Designing a nanobody against a Pseudomonas DUF2188 domain-containing protein

The target is a DUF2188 domain-containing protein from Pseudomonas: MSGNYPFVVHYRLHGQAHSVEVESASEAFTPSQARTHVESLHTSVNSSDITDISVSAGQQGGPSEPGHKQAS

The starting nanobody, numbered sequentially along its chain: QVQLQESGGGLVQAGGSLRLTCALSERVSSIAVMGWFRQPPGKEREFVASLLLEGGVTHYTDSVKGRFTISRDNAENTLYLQMNSLKTEDTAVYYCAAFEYSYSRGGIEVSYWGQGTQVTVSS

Here is the predicted structure of the unmutated complex.
Amino acid sequence: MSGNYPFVVHYRLHGQAHSVEVESASEAFTPSQARTHVESLHTSVNSSDITDISVSAGQQGGPSEPGHKQAS
Amino acid sequence: QVQLQESGGGLVQAGGSLRLTCALSERVSSIAVMGWFRQPPGKEREFVASLLLEGGVTHYTDSVKGRFTISRDNAENTLYLQMNSLKTEDTAVYYCAAFEYSYSRGGIEVSYWGQGTQVTVSS
Repeated sequence: MSGNYPFVVHYRLHGQAHSVEVESASEAFTPSQARTHVESLHTSVNSSDITDISVSAGQQGGPSEPGHKQAS
Repeated sequence: QVQLQESGGGLVQAGGSLRLTCALSERVSSIAVMGWFRQPPGKEREFVASLLLEGGVTHYTDSVKGRFTISRDNAENTLYLQMNSLKTEDTAVYYCAAFEYSYSRGGIEVSYWGQGTQVTVSS
């Protein structure tokens, strides 16, 4: 099955916060992989325009995540 | 040098399925991401799906989640887009893209585009 491990990538682009849901075939998903992935989504921006990259585990059938103040 | 060739487009009724194929003319070890974009009539090209080759990480635009699946054949330099439950709003020219590291950008960017394949979904 492709895409078995959900993650959320958080980042800023031109100062505005973004998040994207991704699925990985591996339990390991690094900030370096996340940067590469996010850069492919924004084909006309420089790498330096994407800042504050962080990765969190995706939701797997539980209730909504508690508080948002932990992400950055 | 490297060429991407899309195929599998055509006319299909809403609710139907199509499978797009993107063949690379040669193996390129520096490609890190492959993806699909589409240009609906009268609109700008928009992101559809991407696959990070290391780790098999995928992302989809919201309007296709659960209906489209991006995948690749490890042995054959081929990227696929399986499109199920097609809607009239999926009508577009679909482009395959491959991304390499760019020292001038200081990051990853599209190095190769295909010529596009037309997908038309009729009601």

All structures and binding changes here are computed predictions, not measurements.

Problem: Does the I108L variant, altered in CDR3, hold on to the target more tightly than the starting design?

Solution: Seemingly not; its predicted grip stays similar. Ile108 touches the target's Glu39 and hydrogen-bonds to it through the backbone. Leucine gives up that bond but spreads along the target helix, over Thr36, Glu39 and Ser40. Elsewhere, the binder's Ser50 and Val57 lose contact with target His37, and its Arg105 with target Val45. Gains and losses may cancel, and the starting design remains the current lead.

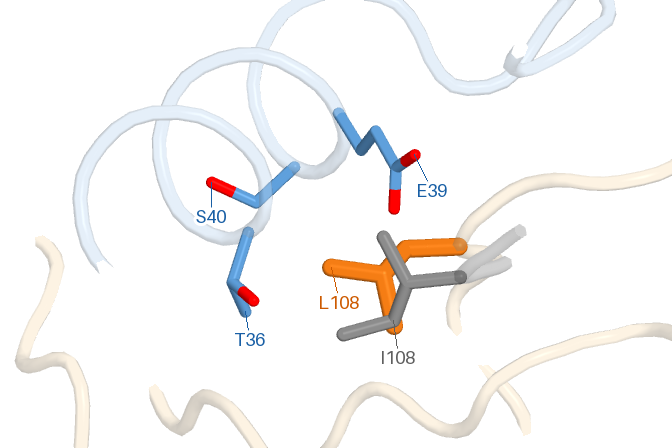
I108L beside target Thr36, Glu39 and Ser40, with the old side chain in gray, the new one in orange and target residues in blue. In every panel, a dashed line is a polar contact in that particular model; only those that persist from model to model count as bonds in the text.

Problem: Is the G55Y variant, altered in CDR2, predicted to bind the target more strongly?

Solution: No, it appears to bind more weakly. The backbone of Gly55 hydrogen-bonds to the target's Ser24 and Ala25, where a strand runs into a loop. With tyrosine there is no reliable pose to inspect. Glycine may allow a close approach or backbone bend that a large ring prevents, and it stays.

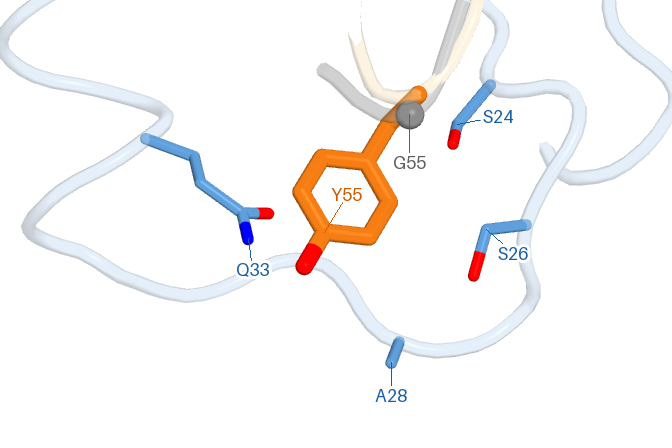
G55Y with target Ser24, Ser26, Ala28 and Gln33.

Problem: After G106D in CDR3, how well does this binder bind?

Solution: Probably about as well as before, the prediction suggests. Aspartate keeps glycine's backbone hydrogen bond to target Ser47, and its acidic group finds no partner. The binder's His59 gains contact with target Val22, while its Arg105 loses a bond to target Val45. A backbone contact can survive a new side chain when there is room, as there seems to be here. The current lead is unchanged.

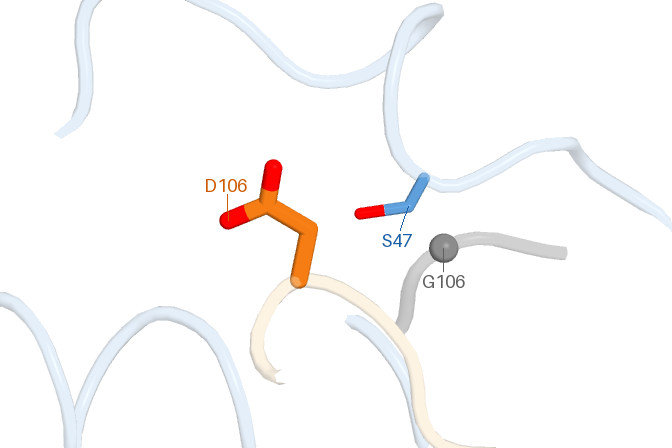
G106D near target Ser47, with the old binder overlaid on the new pose.

Problem: For binding to the target, is the H59L variant, altered in CDR2, an upgrade or a downgrade?

Solution: A predicted upgrade. His59 lies against the target's Val20, His37 and Leu41 and hydrogen-bonds to the backbone of Glu21. Leucine sacrifices that bond, keeps the packing and also reaches Val22, while the binder's Glu54 settles against target Gln33. This patch between strand and helix is largely nonpolar, so it probably suits a hydrocarbon side chain better than a polar ring. H59L enters the current lead.

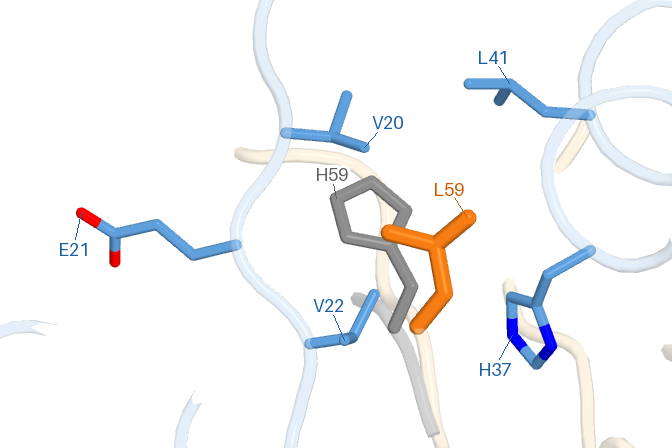
H59L among target Val20, Glu21, Val22, His37 and Leu41.

Problem: Does the L52M variant, altered in CDR2, hold on to the target more tightly?

Solution: Seemingly not; its modelled grip loosens. Both side chains rest on the target helix at Gln33, Thr36 and His37. With methionine, however, the binder's Val33 loses its packing on target Ser40, and its Glu54 on target Gln33. Leucine's particular shape may seat the surrounding loops better than a longer, more flexible chain. Leu52 stays.

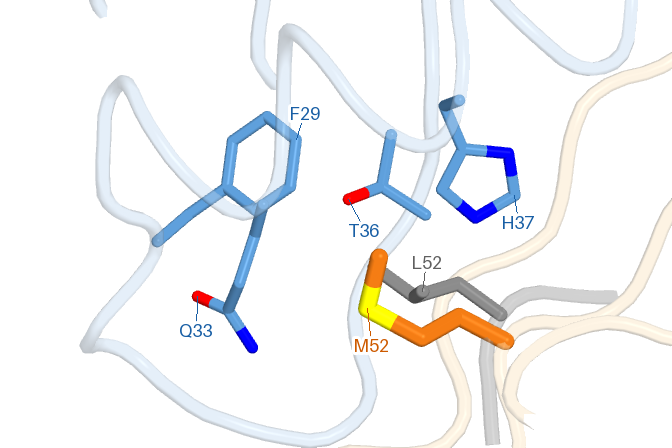
L52M with target Phe29, Gln33, Thr36 and His37.

Problem: Is the T58S variant, altered in CDR2, predicted to bind the target more strongly?

Solution: No, it appears comparable. Thr58 pairs backbone to backbone with Glu23 in the target's strand, and serine does the same. Threonine's extra methyl group seems to contribute little, and the current lead is unchanged.

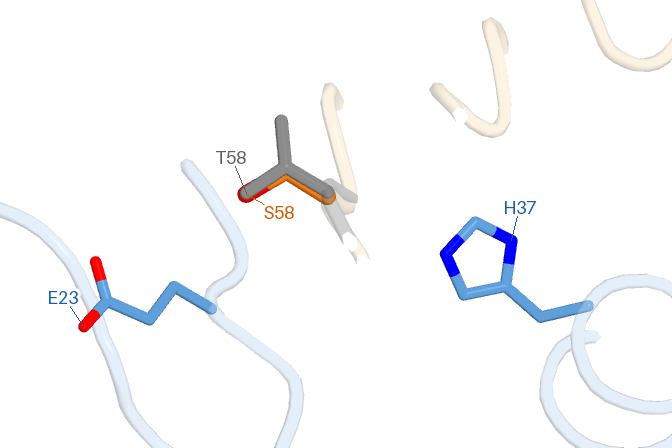
T58S with target Glu23 and His37.

Problem: After T58K at the same position, how well does this binder bind?

Solution: Probably better than before, by the prediction. Lysine keeps the backbone bond to target Glu23 and adds no contact, so the contacts do not explain the gain. One possibility is longer-range attraction to the acidic strand carrying Glu21 and Glu23, which neutral threonine and serine cannot offer, although no salt bridge from Lys58 is seen. T58K joins H59L in the current lead.

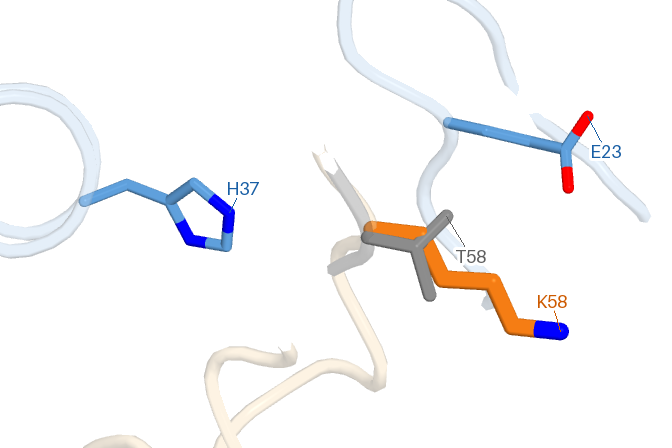
T58K with target Glu23 and His37.

Problem: For binding to the target, is the V33L variant, altered in CDR1, an upgrade or a downgrade?

Solution: A predicted downgrade. The binder's Val33 only grazes target Thr36 and Ser40, whereas leucine presses against both and against His37. More contact need not mean a better fit: the larger side chain may crowd a helix that CDR2 already holds. Val33 stays.

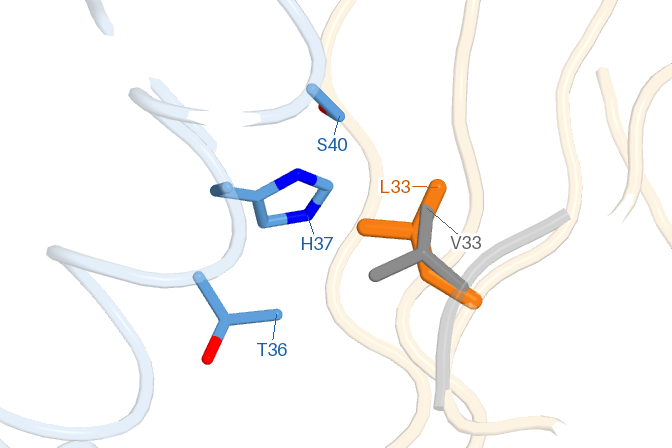
V33L facing target Thr36, His37 and Ser40.

Problem: Does the V57Y variant, altered in CDR2, hold on to the target more tightly?

Solution: Seemingly not; its computed grip weakens. Val57 sits among the target's Val22, Ser24, Phe29 and His37. Tyrosine still touches Val22, Ser24 and Phe29, extends to Ala28 and Gln33, and hydrogen-bonds to both, with its backbone also bonding to His37. But the binder's Gly55 loses its backbone bonds to target Ser24 and Ala25, and Gly56 its bond to Ala25. The ring seems to make its own contacts by pushing the glycine turn away. The substitution is dropped.

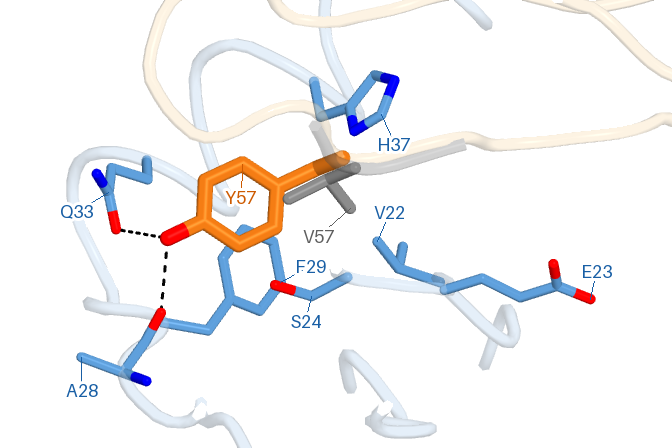
V57Y among target Val22, Glu23, Ser24, Ala28, Phe29, Gln33 and His37.

Problem: Is the L59H variant, which restores the original residue, predicted to bind the target more strongly?

Solution: No, it appears to bind far more weakly. Histidine regains its bond to the backbone of target Glu21 but loses leucine's packing on Val22 and backbone bond to His37. The binder's Ser50 also loses a hydrogen bond to target Ser40. Leucine's advantage therefore holds with Lys58 present, again suggesting that nonpolar fit matters more here than the Glu21 bond. Leu59 stays.

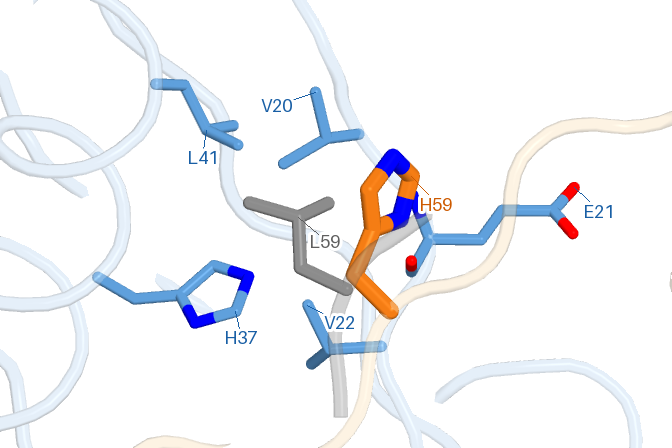
L59H among target Val20, Glu21, Val22, His37 and Leu41.

Problem: After L52V in CDR2, how well does this binder bind?

Solution: Probably much less well than before; the prediction yields no dependable pose. Leucine spans the target's Gln33, Thr36 and His37, and valine, shorter and branched nearer the backbone, may not reach across them. Since methionine also fares worse, being hydrophobic is apparently not enough at this position. Leu52 is kept.

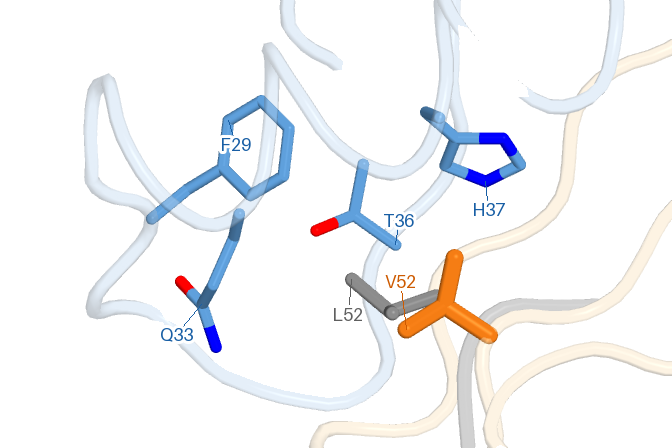
L52V with target Phe29, Gln33, Thr36 and His37.

Problem: For binding to the target, is the F99H variant, altered in CDR3, an upgrade or a downgrade?

Solution: A downgrade, as modelled. Phe99 covers the target's Ser40 and Thr43, while histidine reaches only Ser40. The binder's Val33 gains contact with target Thr36, but its Ser50 loses the bond to target Ser40. A smaller, more polar ring probably covers this end of the helix less well. Phe99 stays.

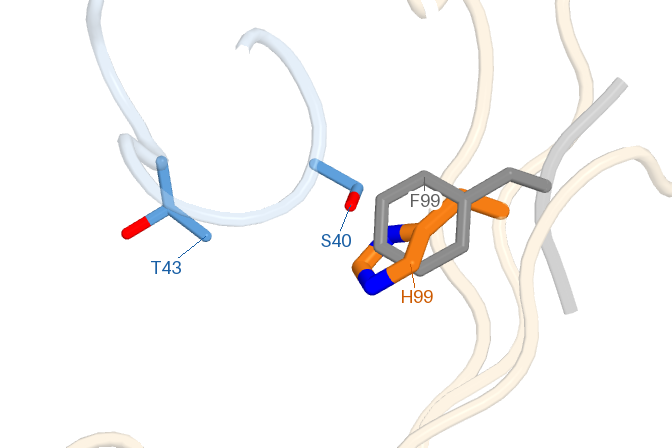
F99H beside target Ser40 and Thr43.

Problem: Does the L59S variant, altered in CDR2, hold on to the target more tightly?

Solution: Seemingly not; its predicted grip slackens. Serine touches and hydrogen-bonds to target His37 but abandons leucine's packing on Val20, Val22 and Leu41. The binder's Ser50 also loses its bond to target Ser40, and its Leu52 slips off target His37. As with histidine, a polar contact seems a poor exchange for covering this nonpolar patch. The current lead keeps leucine.

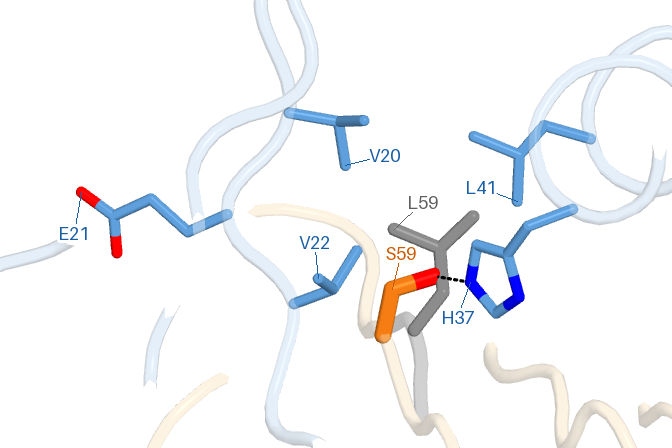
L59S among target Val20, Glu21, Val22, His37 and Leu41.

Problem: Is the V57S variant, altered in CDR2, predicted to bind the target more strongly?

Solution: Yes, it appears to bind far more strongly. Serine keeps valine's contacts with target Ser24 and Phe29, gives up Val22, and replaces packing on His37 with a hydrogen bond. The gain comes even though the binder's Gly56 loses its bond to target Ala25 and its Leu59 no longer packs on target Leu41. Given tyrosine's result, this site seems to prefer a small side chain that can bond to His37 while leaving Gly55 in place. V57S joins H59L and T58K in the current lead.

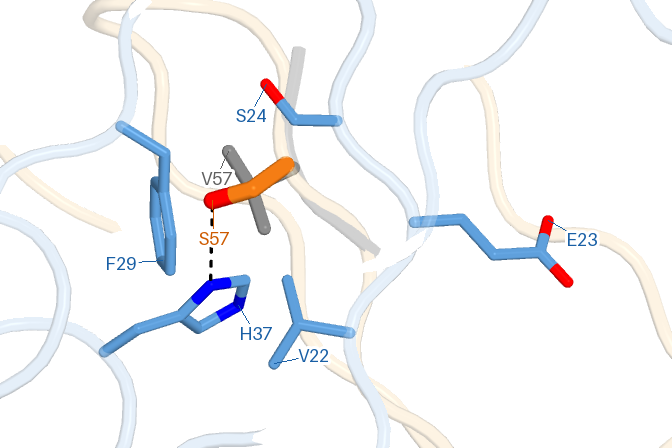
V57S among target Val22, Glu23, Ser24, Phe29 and His37.

Problem: After S50L in CDR2, how well does this binder bind?

Solution: Probably less well than before, according to the prediction. Ser50 hydrogen-bonds to the target's His37 and Ser40, and leucine trades those bonds for packing on Ser40 and Leu41. Nearby, the binder's Val33 gains contact with target Ser40 as its Phe47 loses it. The backbone of Ser57 gains a bond to target His37, while Gly55 loses its bond to target Ser24. A small hydroxyl group likely suits these polar helix residues better than added bulk. Ser50 stays.

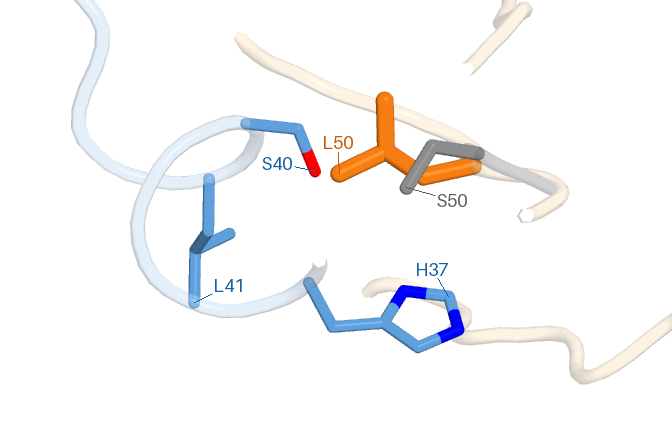
S50L facing target His37, Ser40 and Leu41.

Problem: For binding to the target, is the L51E variant, altered in CDR2, an upgrade or a downgrade?

Solution: Neither; it is predicted to be a sideways move. Leucine and glutamate both merely brush target His37. The side chain probably points away from the interface, so even a new charge matters little there, though this says nothing about the nanobody's own stability. The current lead is unchanged.

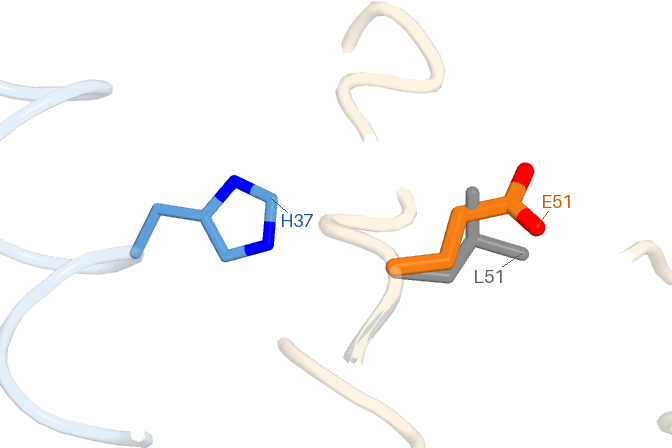
L51E near target His37.

Problem: Does the S57L variant, altered in CDR2, hold on to the target more tightly?

Solution: Seemingly not; its predicted grip loosens greatly, and no trustworthy pose emerges. Leucine cannot make serine's side-chain bond to target His37, and it may overfill the space beside Ser24 and Phe29. That reading fits the other residues tried here, with serine ahead of valine and bulky tyrosine behind it. Ser57 stays.

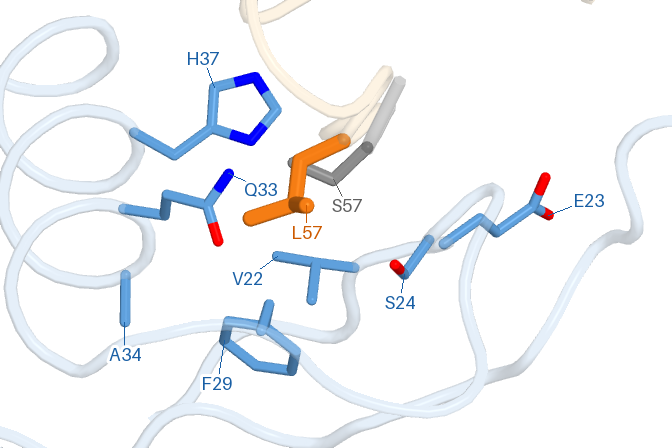
S57L with target Val22, Glu23, Ser24, Phe29, Gln33, Ala34 and His37.

The best design overall carries V57S, T58K and H59L, all in CDR2. It has a confidently modelled interface and is predicted to bind far better than the starting design.

Its sequence is: QVQLQESGGGLVQAGGSLRLTCALSERVSSIAVMGWFRQPPGKEREFVASLLLEGGSKLYTDSVKGRFTISRDNAENTLYLQMNSLKTEDTAVYYCAAFEYSYSRGGIEVSYWGQGTQVTVSS

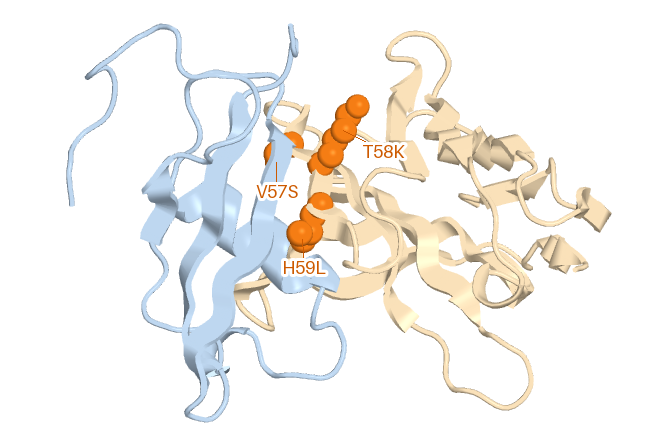
The whole final complex, with the target in pale blue, the binder in pale orange and the side chains that differ from the start as orange spheres.

The predictions favor a binder whose CDR2 bridges the target's strand from Val20 to Ser24 and its helix from Gln33 to Leu41, with target His37 at the center. On the binder, they favor small hydroxyl side chains at 50 and 57 to hydrogen-bond with that histidine, leucine at 52 against the helix, and leucine at 59 against target Val20 and His37. Along the strand and the loop after it, they favor backbone bonds from Gly55 and residue 58, with lysine preferred at 58. The framework's Lys65 forms a salt bridge to target Glu21, though it was never varied.

Farther along the helix, the predictions favor the binder's Phe99 over target Ser40 and Thr43. The binder's Phe37, Phe47, Arg105 and Ile108 complete that side of the interface, and its positions 51, 106 and 108 tolerate the substitutions tried. The predictions disfavor added bulk at binder positions 33, 50, 55 and 57, histidine at 99, polar residues at 59, and a longer or shorter stand-in for Leu52.